# Substitutions in a minibinder against ribonuclease VapC

The starting design is a 90-residue minibinder that lays a four-stranded sheet against ribonuclease VapC from Actinomycetes.

Target: MSTVVVDASVLIDALLPGPRQQPALTALADAEVLAGPQHLPIEVLSVLRKISLREDSPALLTARRTLAELDLDLVALTEIGERVWELRHALSAYDAAYFAAAEHLGATLLSADTALLEHPDRRCAVHNPRAGTQS

Starting design: DYVVVEQESDDGKFVIKLIPIAENFLILKVKLLPSGRRFTKIVKVDDKGDEDEIMDKLEKALDAVIKAGVDEDEIKKALRKLLKEMAEEQ

Predicted starting complex, target first:
């Protein structure tokens, strides 16, 4: 059984129509369990909200409904807080939680965020679904 | 167009859902009863494939559910009903 930790960048790609959707969904479909830190759904909703304030569309309703259906395996702060704190000199707590969750689960982190992909102190494998489809 | 189709099994031991989310992608969900234990997976299917090809992809996604003790014939029967309902919603 393969578990991946997914950050907001990859989830947003998967939830919205566009050239990045198919590669993101393919990466998610290859995993048996989709996981993330507890703040992940709120971070995704925050991005969707900002988009809706510029230009609302039926795609945003679909995205919110799909997010609710994904049943993400959310890792509690009590499980990862020590590692998040250790990373405080290099990352925000929000970003550090993605690494800490991936390390905790022994999972690959799916991210399109360059700062996360190139972090020198990471102890987890990373994969960028956008890299395989660069146009 | 957001379409969710679902079916409670004839034996009352699970609910199964299909949710189209994009071209060639579905969410497959199974909820065991009465425990409420959930299985959720994004499944890549060929929207242009025949029913048997789509069914084959969905059946492979159910391995964990079958290993959890769900009767294979019951879940396949429920899944065929969902595929027919989804086609009628189109």
């Amino acid at each position: 059984m393969s578990t991946v930790v997914v950050d907001a960048s990859v989830l947003i790609d998967a939830l919205l129509p566009g050239p990045r959707q198919q590669p993101a969904l393919t990466a998610l479909a290859d995993a048996e369990v989709l996981a993330g830190p507890q703040h992940l759904p709120i971070e995704v909703l925050s991005v969707l909200r900002k988009i809706s304030l510029r230009e609302d569309s039926p795609a945003l309703l679909t995205a919110r409904r799909t997010l609710a259906e994904l049943d993400l395996d959310l890792v509690a702060l009590t499980e990862i807080g020590e590692r998040v704190w250790e990373l405080r000199h290099a990352l925000s707590a929000y970003d550090a939680a993605y690494f800490a969750a991936a390390e905790h689960l022994g999972a690959t982190l799916l991210s399109a965020d360059t700062a996360l992909l190139e972090h020198p102190d990471r102890r987890c494998a990373v994969h960028n679904p956008r890299a395989g489809t660069q146009s | 167009d957001y379409v969710v189709v679902e079916q409670e099994s004839d034996d009352g031991k699970f609910v199964i859902k299909l949710i189209p989310i994009a071209e060639n992608f579905l969410i497959l969900k199974v909820k065991l009863l009465p425990s409420g234990r959930r299985f959720t997976k994004i499944v890549k299917v060929d929207d242009k494939g025949d029913e048997d090809e789509i069914m084959d992809k969905l059946e492979k996604a159910l391995d964990a559910v079958i290993k959890a003790g769900v009767d294979e014939d019951e879940i396949k029967k429920a899944l065929r009903k969902l595929l027919k309902e989804m086609a009628e919603e189109q």

Binder F25, I27 and I42 cover a largely nonpolar patch around target L25, L28, A29 and L70, while binder Y2, I19 and I21 rest on the helix spanning target T62 to E69. Binder K17, K29 and R38 form salt bridges in the acidic region at target E69 and D71. All structures, and all judgments of binding, come from computation rather than measurement.

Each mutant is compared with the reference, the best design up to that point. Substitutions always refer to the binder.

## 1. Y2F, V3I, P34G

The Y2F/V3I/P34G mutant is predicted to bind more strongly than the starting design and becomes the reference. On strand 1, binder F2 keeps the tyrosine's packing against target T62 and R65 and adds T66. Removing the hydroxyl may let the ring settle closer, although the other substitutions, which make no stable target contact, could also contribute.

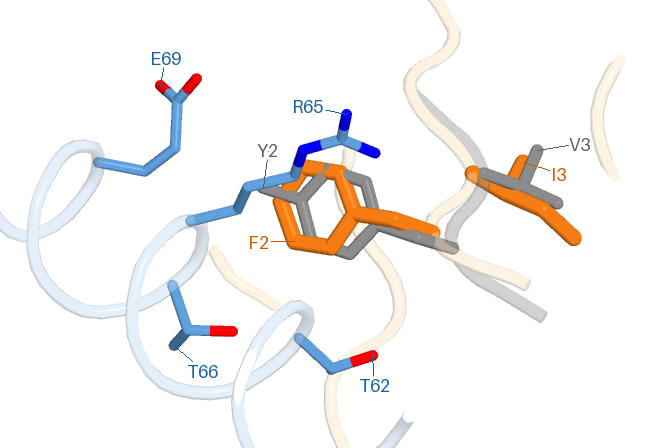
Y2F and V3I with target T62, R65, T66 and E69; close-ups show old side chains in gray, new ones in orange and target residues in blue. Only one of the repeated predictions is pictured each time, with dashes for its possible hydrogen bonds; some don't hold up in repeat predictions, and the text doesn't count them.

## 2. I21A, E23D, K29E

Together, I21A, E23D and K29E are a large predicted downgrade to binding. On strand 3, K29E replaces salt bridges to target E69 and D71 with a negative charge near D71, which is probably repulsive. Binder A21 also gives up packing on target T66, and binder D23 loses the backbone hydrogen bond to target Q22.

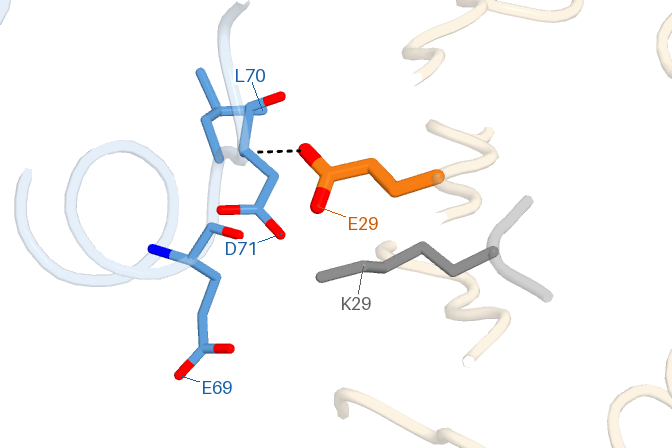
K29E with target E69, L70 and D71.

## 3. E23M, I42A

The E23M/I42A mutant is set aside, with weaker predicted binding. On strand 4, binder I42 spans target L25, L28, A29 and L70, whereas alanine reaches only A29, probably leaving the patch underfilled. In the loop, binder M23 loses the hydrogen bond to target Q22.

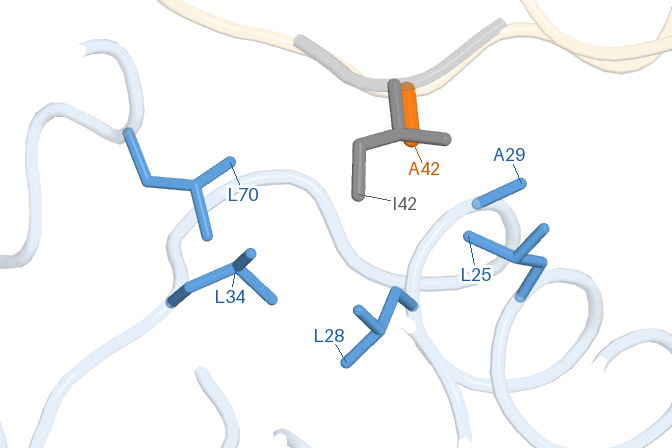
I42A with target L25, L28, A29, L34 and L70.

## 4. I21K, E23D, F25W

When I21K, E23D and F25W are applied, binding is expected to weaken sharply. Binder K21 hydrogen-bonds to target T66 in place of packing on it, and binder D23 disengages. Binder W25 still packs on target Q22 and L25, but binder I27 leaves target L70. Placing a charge at a nonpolar strand 2 position may be costly.

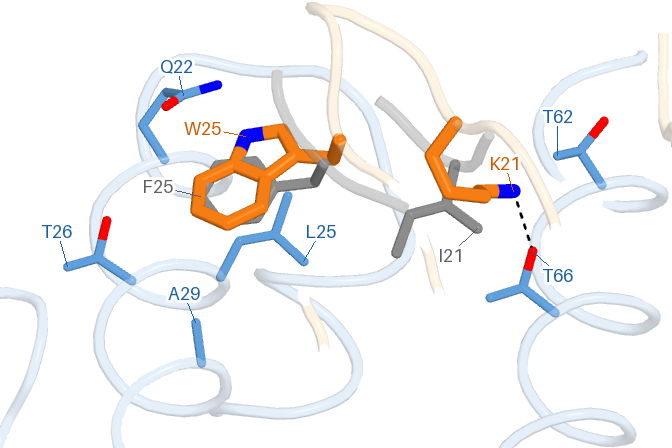
F25W and I21K with target Q22, L25, T26, A29, T62 and T66.

## 5. I42V, K44Y

The I42V/K44Y mutant is predicted to be neither stronger nor weaker, so the reference stands. Binder V42 retains target L28 and A29 while losing L25 and L70, suggesting that a compact, branched side chain can suffice here. Binder position 44 only grazes the target as either residue.

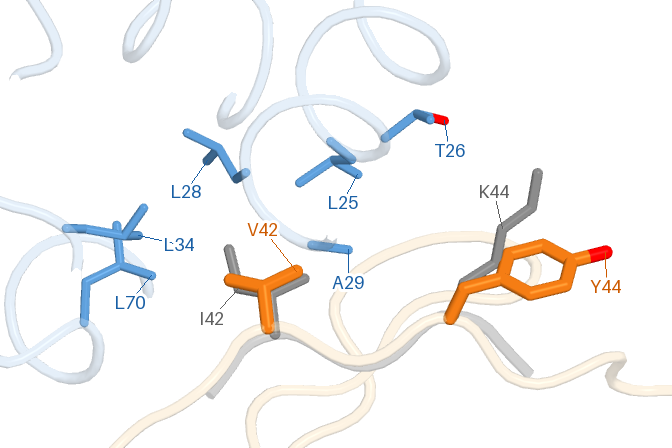
I42V and K44Y with target L25, T26, L28, A29, L34 and L70.

## 6. F2D, F25S

F2D with F25S amounts to a major downgrade in modelled binding. Binder D2 has no stable contact with the target helix, and binder S25 merely brushes target L25, where phenylalanine covers Q22, L25 and T26. Small polar groups apparently cannot replace the broad surfaces of these rings.

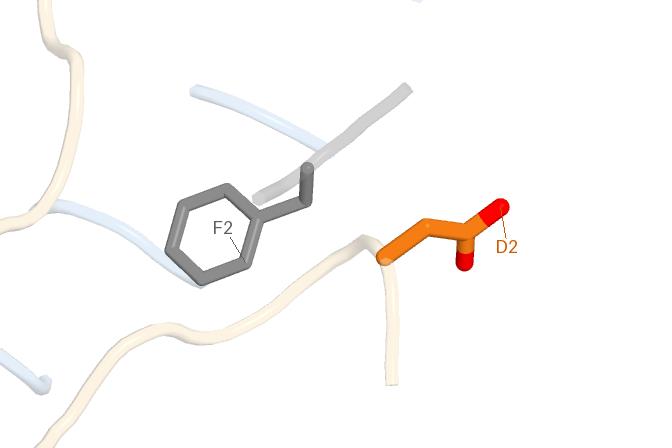
F2D, with the old binder laid onto the new pose and no target residue close enough to be drawn.

## 7. F2E, K29I

The F2E/K29I mutant is dropped, as predicted binding is far worse. Binder E2 retains only target T62. Binder I29 packs on target E69 but cannot supply lysine's salt bridges or its hydrogen bond to the backbone, and binder R38 loses its bridge to target D71. Poorer ring coverage and charge pairing may both contribute.

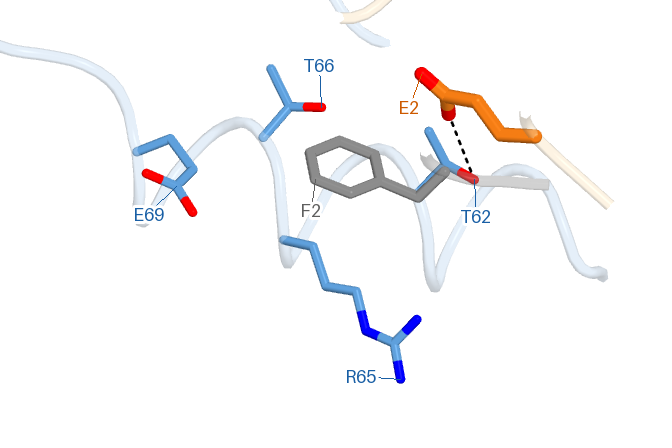
F2E with target T62, R65, T66 and E69.

## 8. F2L, A22G, F25L

With F2L, A22G and F25L, binding is predicted to weaken. Binder L2 keeps target T62 and R65 but loses T66, and leucine at binder position 25 packs only on target L25. Binder loop position 22 remains marginal. Hydrophobicity alone seems insufficient, since each leucine covers less than the ring it replaces.

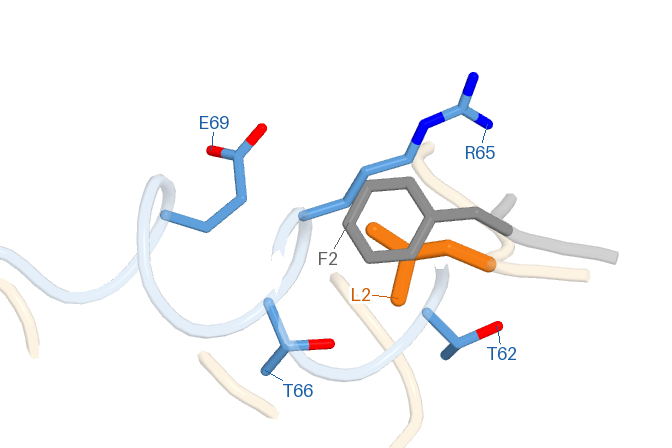
F2L with target T62, R65, T66 and E69.

## 9. F2A, I42L, K44L

The F2A/I42L/K44L mutant is the weaker predicted binder. Binder A2 leaves the target helix, and the salt bridges from binder K17 and R38 disappear. Binder L42 keeps target L28 and A29, as the tolerated valine does, and binder L44 remains peripheral, so the missing ring is the likelier cause.

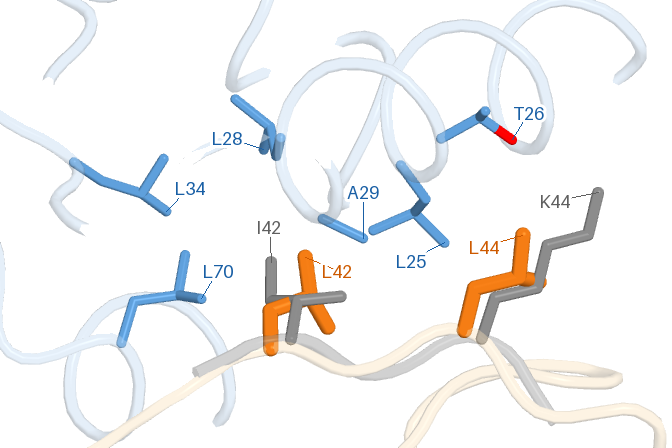
I42L and K44L with target L25, T26, L28, A29, L34 and L70.

## 10. K17A, A22P, I27R

K17A, A22P and I27R together are a severe predicted downgrade. The complex cannot be modelled reliably, so the new contacts are unknown. In the reference, binder K17 pairs with target E69 and binder I27 packs on target L70. Lost charge pairing, arginine at a nonpolar site and a proline-constrained loop are all possible causes.

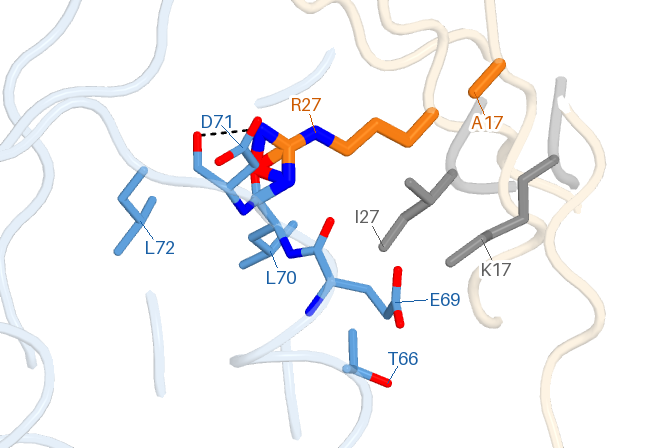
I27R and K17A with target T66, E69, L70, D71 and L72.

## 11. I19S, I42Q

The I19S/I42Q mutant is rejected, with much weaker computed binding. Binder S19 trades packing on target E69 for a hydrogen bond. Binder Q42 contacts target A29, L34 and L70 but loses L25 and L28, placing an amide among side chains that cannot satisfy it. The new hydrogen bond apparently fails to offset the lost nonpolar surface.

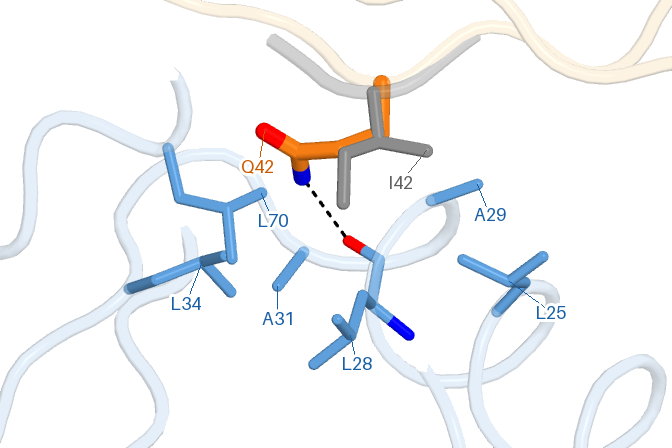
I42Q with target L25, L28, A29, A31, L34 and L70.

## 12. F2Q, R38N

When F2Q and R38N are introduced, modelled binding weakens. Binder Q2 hydrogen-bonds to target T66 but loses the ring's packing along that helix. On strand 4, the shorter, neutral binder N38 scarcely reaches target D71 and cannot form a salt bridge. Either loss could account for the result.

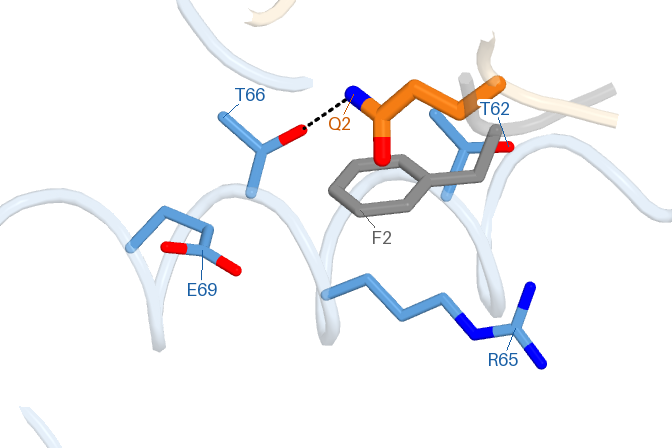
F2Q with target T62, R65, T66 and E69.

## 13. I19L, I21A, K41F

The I19L/I21A/K41F mutant is predicted to be much the weaker binder. Binder L19 still packs on target E69, but binder A21 hardly reaches target T66. Binder F41 loses lysine's hydrogen bonds to the backbone of target A29 and A31. Carbonyls at a helix end suit an amine, and a phenyl ring offers them no donor.

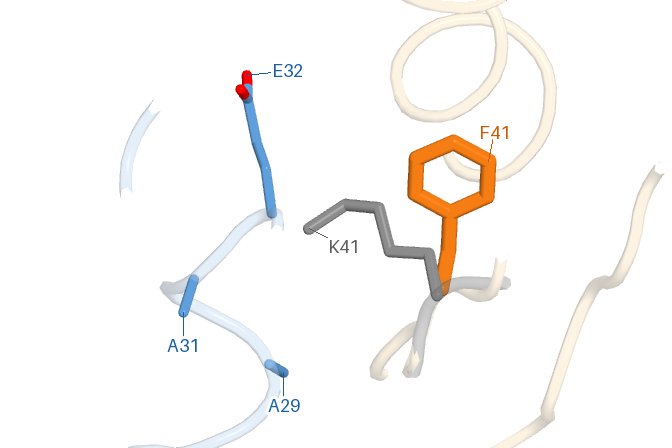
K41F with target A29, A31 and E32.

## 14. I19G, I42W

I19G with I42W is a steep downgrade in expected binding, and no dependable bound arrangement emerges. Glycine removes the side chain that packs on target E69 and may destabilize strand 2. Tryptophan may be too bulky for the space beside target L28 and A29.

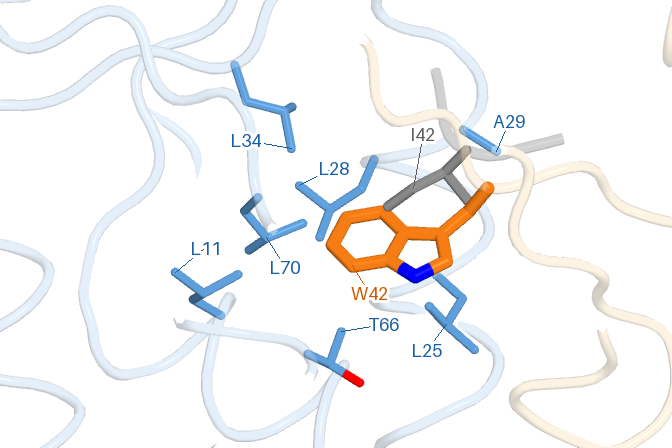
I42W with target L11, L25, L28, A29, L34, T66 and L70.

## 15. T40Q, E89K

The T40Q/E89K mutant is kept as the new reference, with stronger predicted binding. On strand 4, binder T40 packs on target L70 and D71 and hydrogen-bonds to D71; the longer Q40 leaves L70 and bonds to the backbone of D71. Across the interface, binder I21 gains target L25, binder I27 loosens from target L70, and binder N24 replaces E23 as the partner of target Q22. Binder K89, on helix 2, makes no stable contact but may help through net charge, so neither substitution earns sole credit.

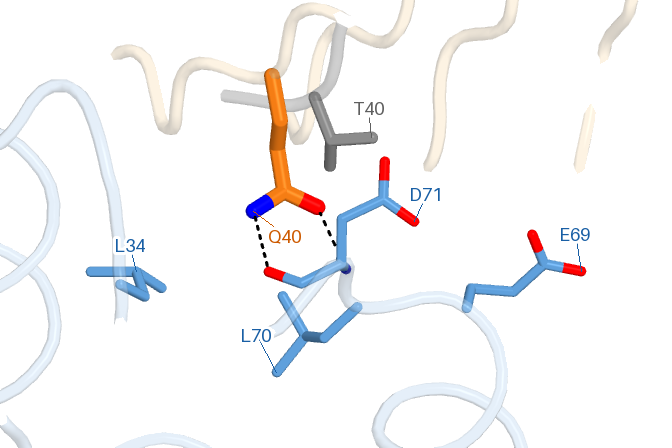
T40Q with target L34, E69, L70 and D71.

## 16. K13N, F25W, I27L

With K13N, F25W and I27L, predicted binding is essentially unchanged, and the reference is retained. Binder W25 covers target L25 and T26 as phenylalanine does, so tryptophan can be accommodated. Binder L27 gains packing on target E69 and L70, perhaps offset by lost interactions from binder N24 and R38. Binder loop position 13 stays out of contact.

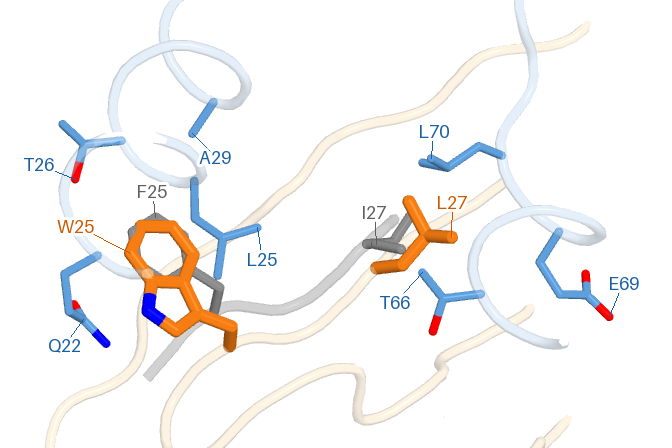
F25W and I27L with target Q22, L25, T26, A29, T66, E69 and L70.

## The final design and what the target favors

The best design is mutant 15, which carries Y2F, V3I, P34G, T40Q and E89K. Its interface is modelled with confidence, and it is predicted to bind far better than the starting design.

Final design: DFIVVEQESDDGKFVIKLIPIAENFLILKVKLLGSGRRFQKIVKVDDKGDEDEIMDKLEKALDAVIKAGVDEDEIKKALRKLLKEMAEKQ

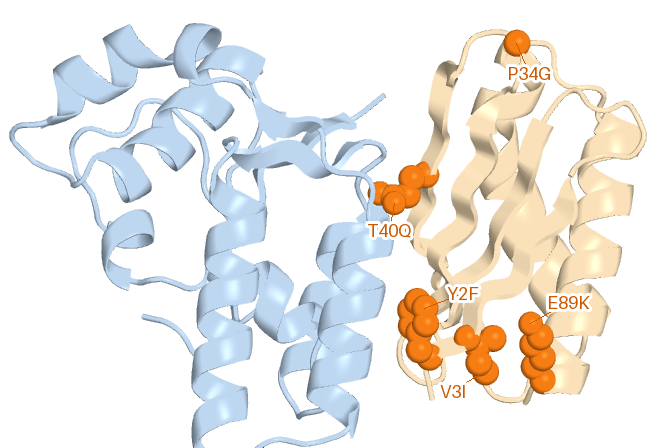
The final complex, with the target in pale blue, the binder in pale orange and side chains that differ from the start as orange spheres.

Every mutant combines substitutions, so preferences at individual positions remain inferences. The predictions favor aromatic rings at binder position 2, against the target helix at R65 and T66, and at binder position 25, over target L25 and T26. They favor branched nonpolar side chains at binder positions 19, 21 and 27, and isoleucine or valine at 42, facing target L28 and A29.

Around this core, they favor positive charges at binder positions 17, 29 and 38 for target E69 and D71. Binder K41 and Q40 supply hydrogen bonds to the target backbone, at A29 and A31 and at D71, respectively. The changes to avoid are shrinking either ring, truncating the nonpolar side chains or making them polar, crowding binder position 42, and removing the lysines or placing an acid beside target D71.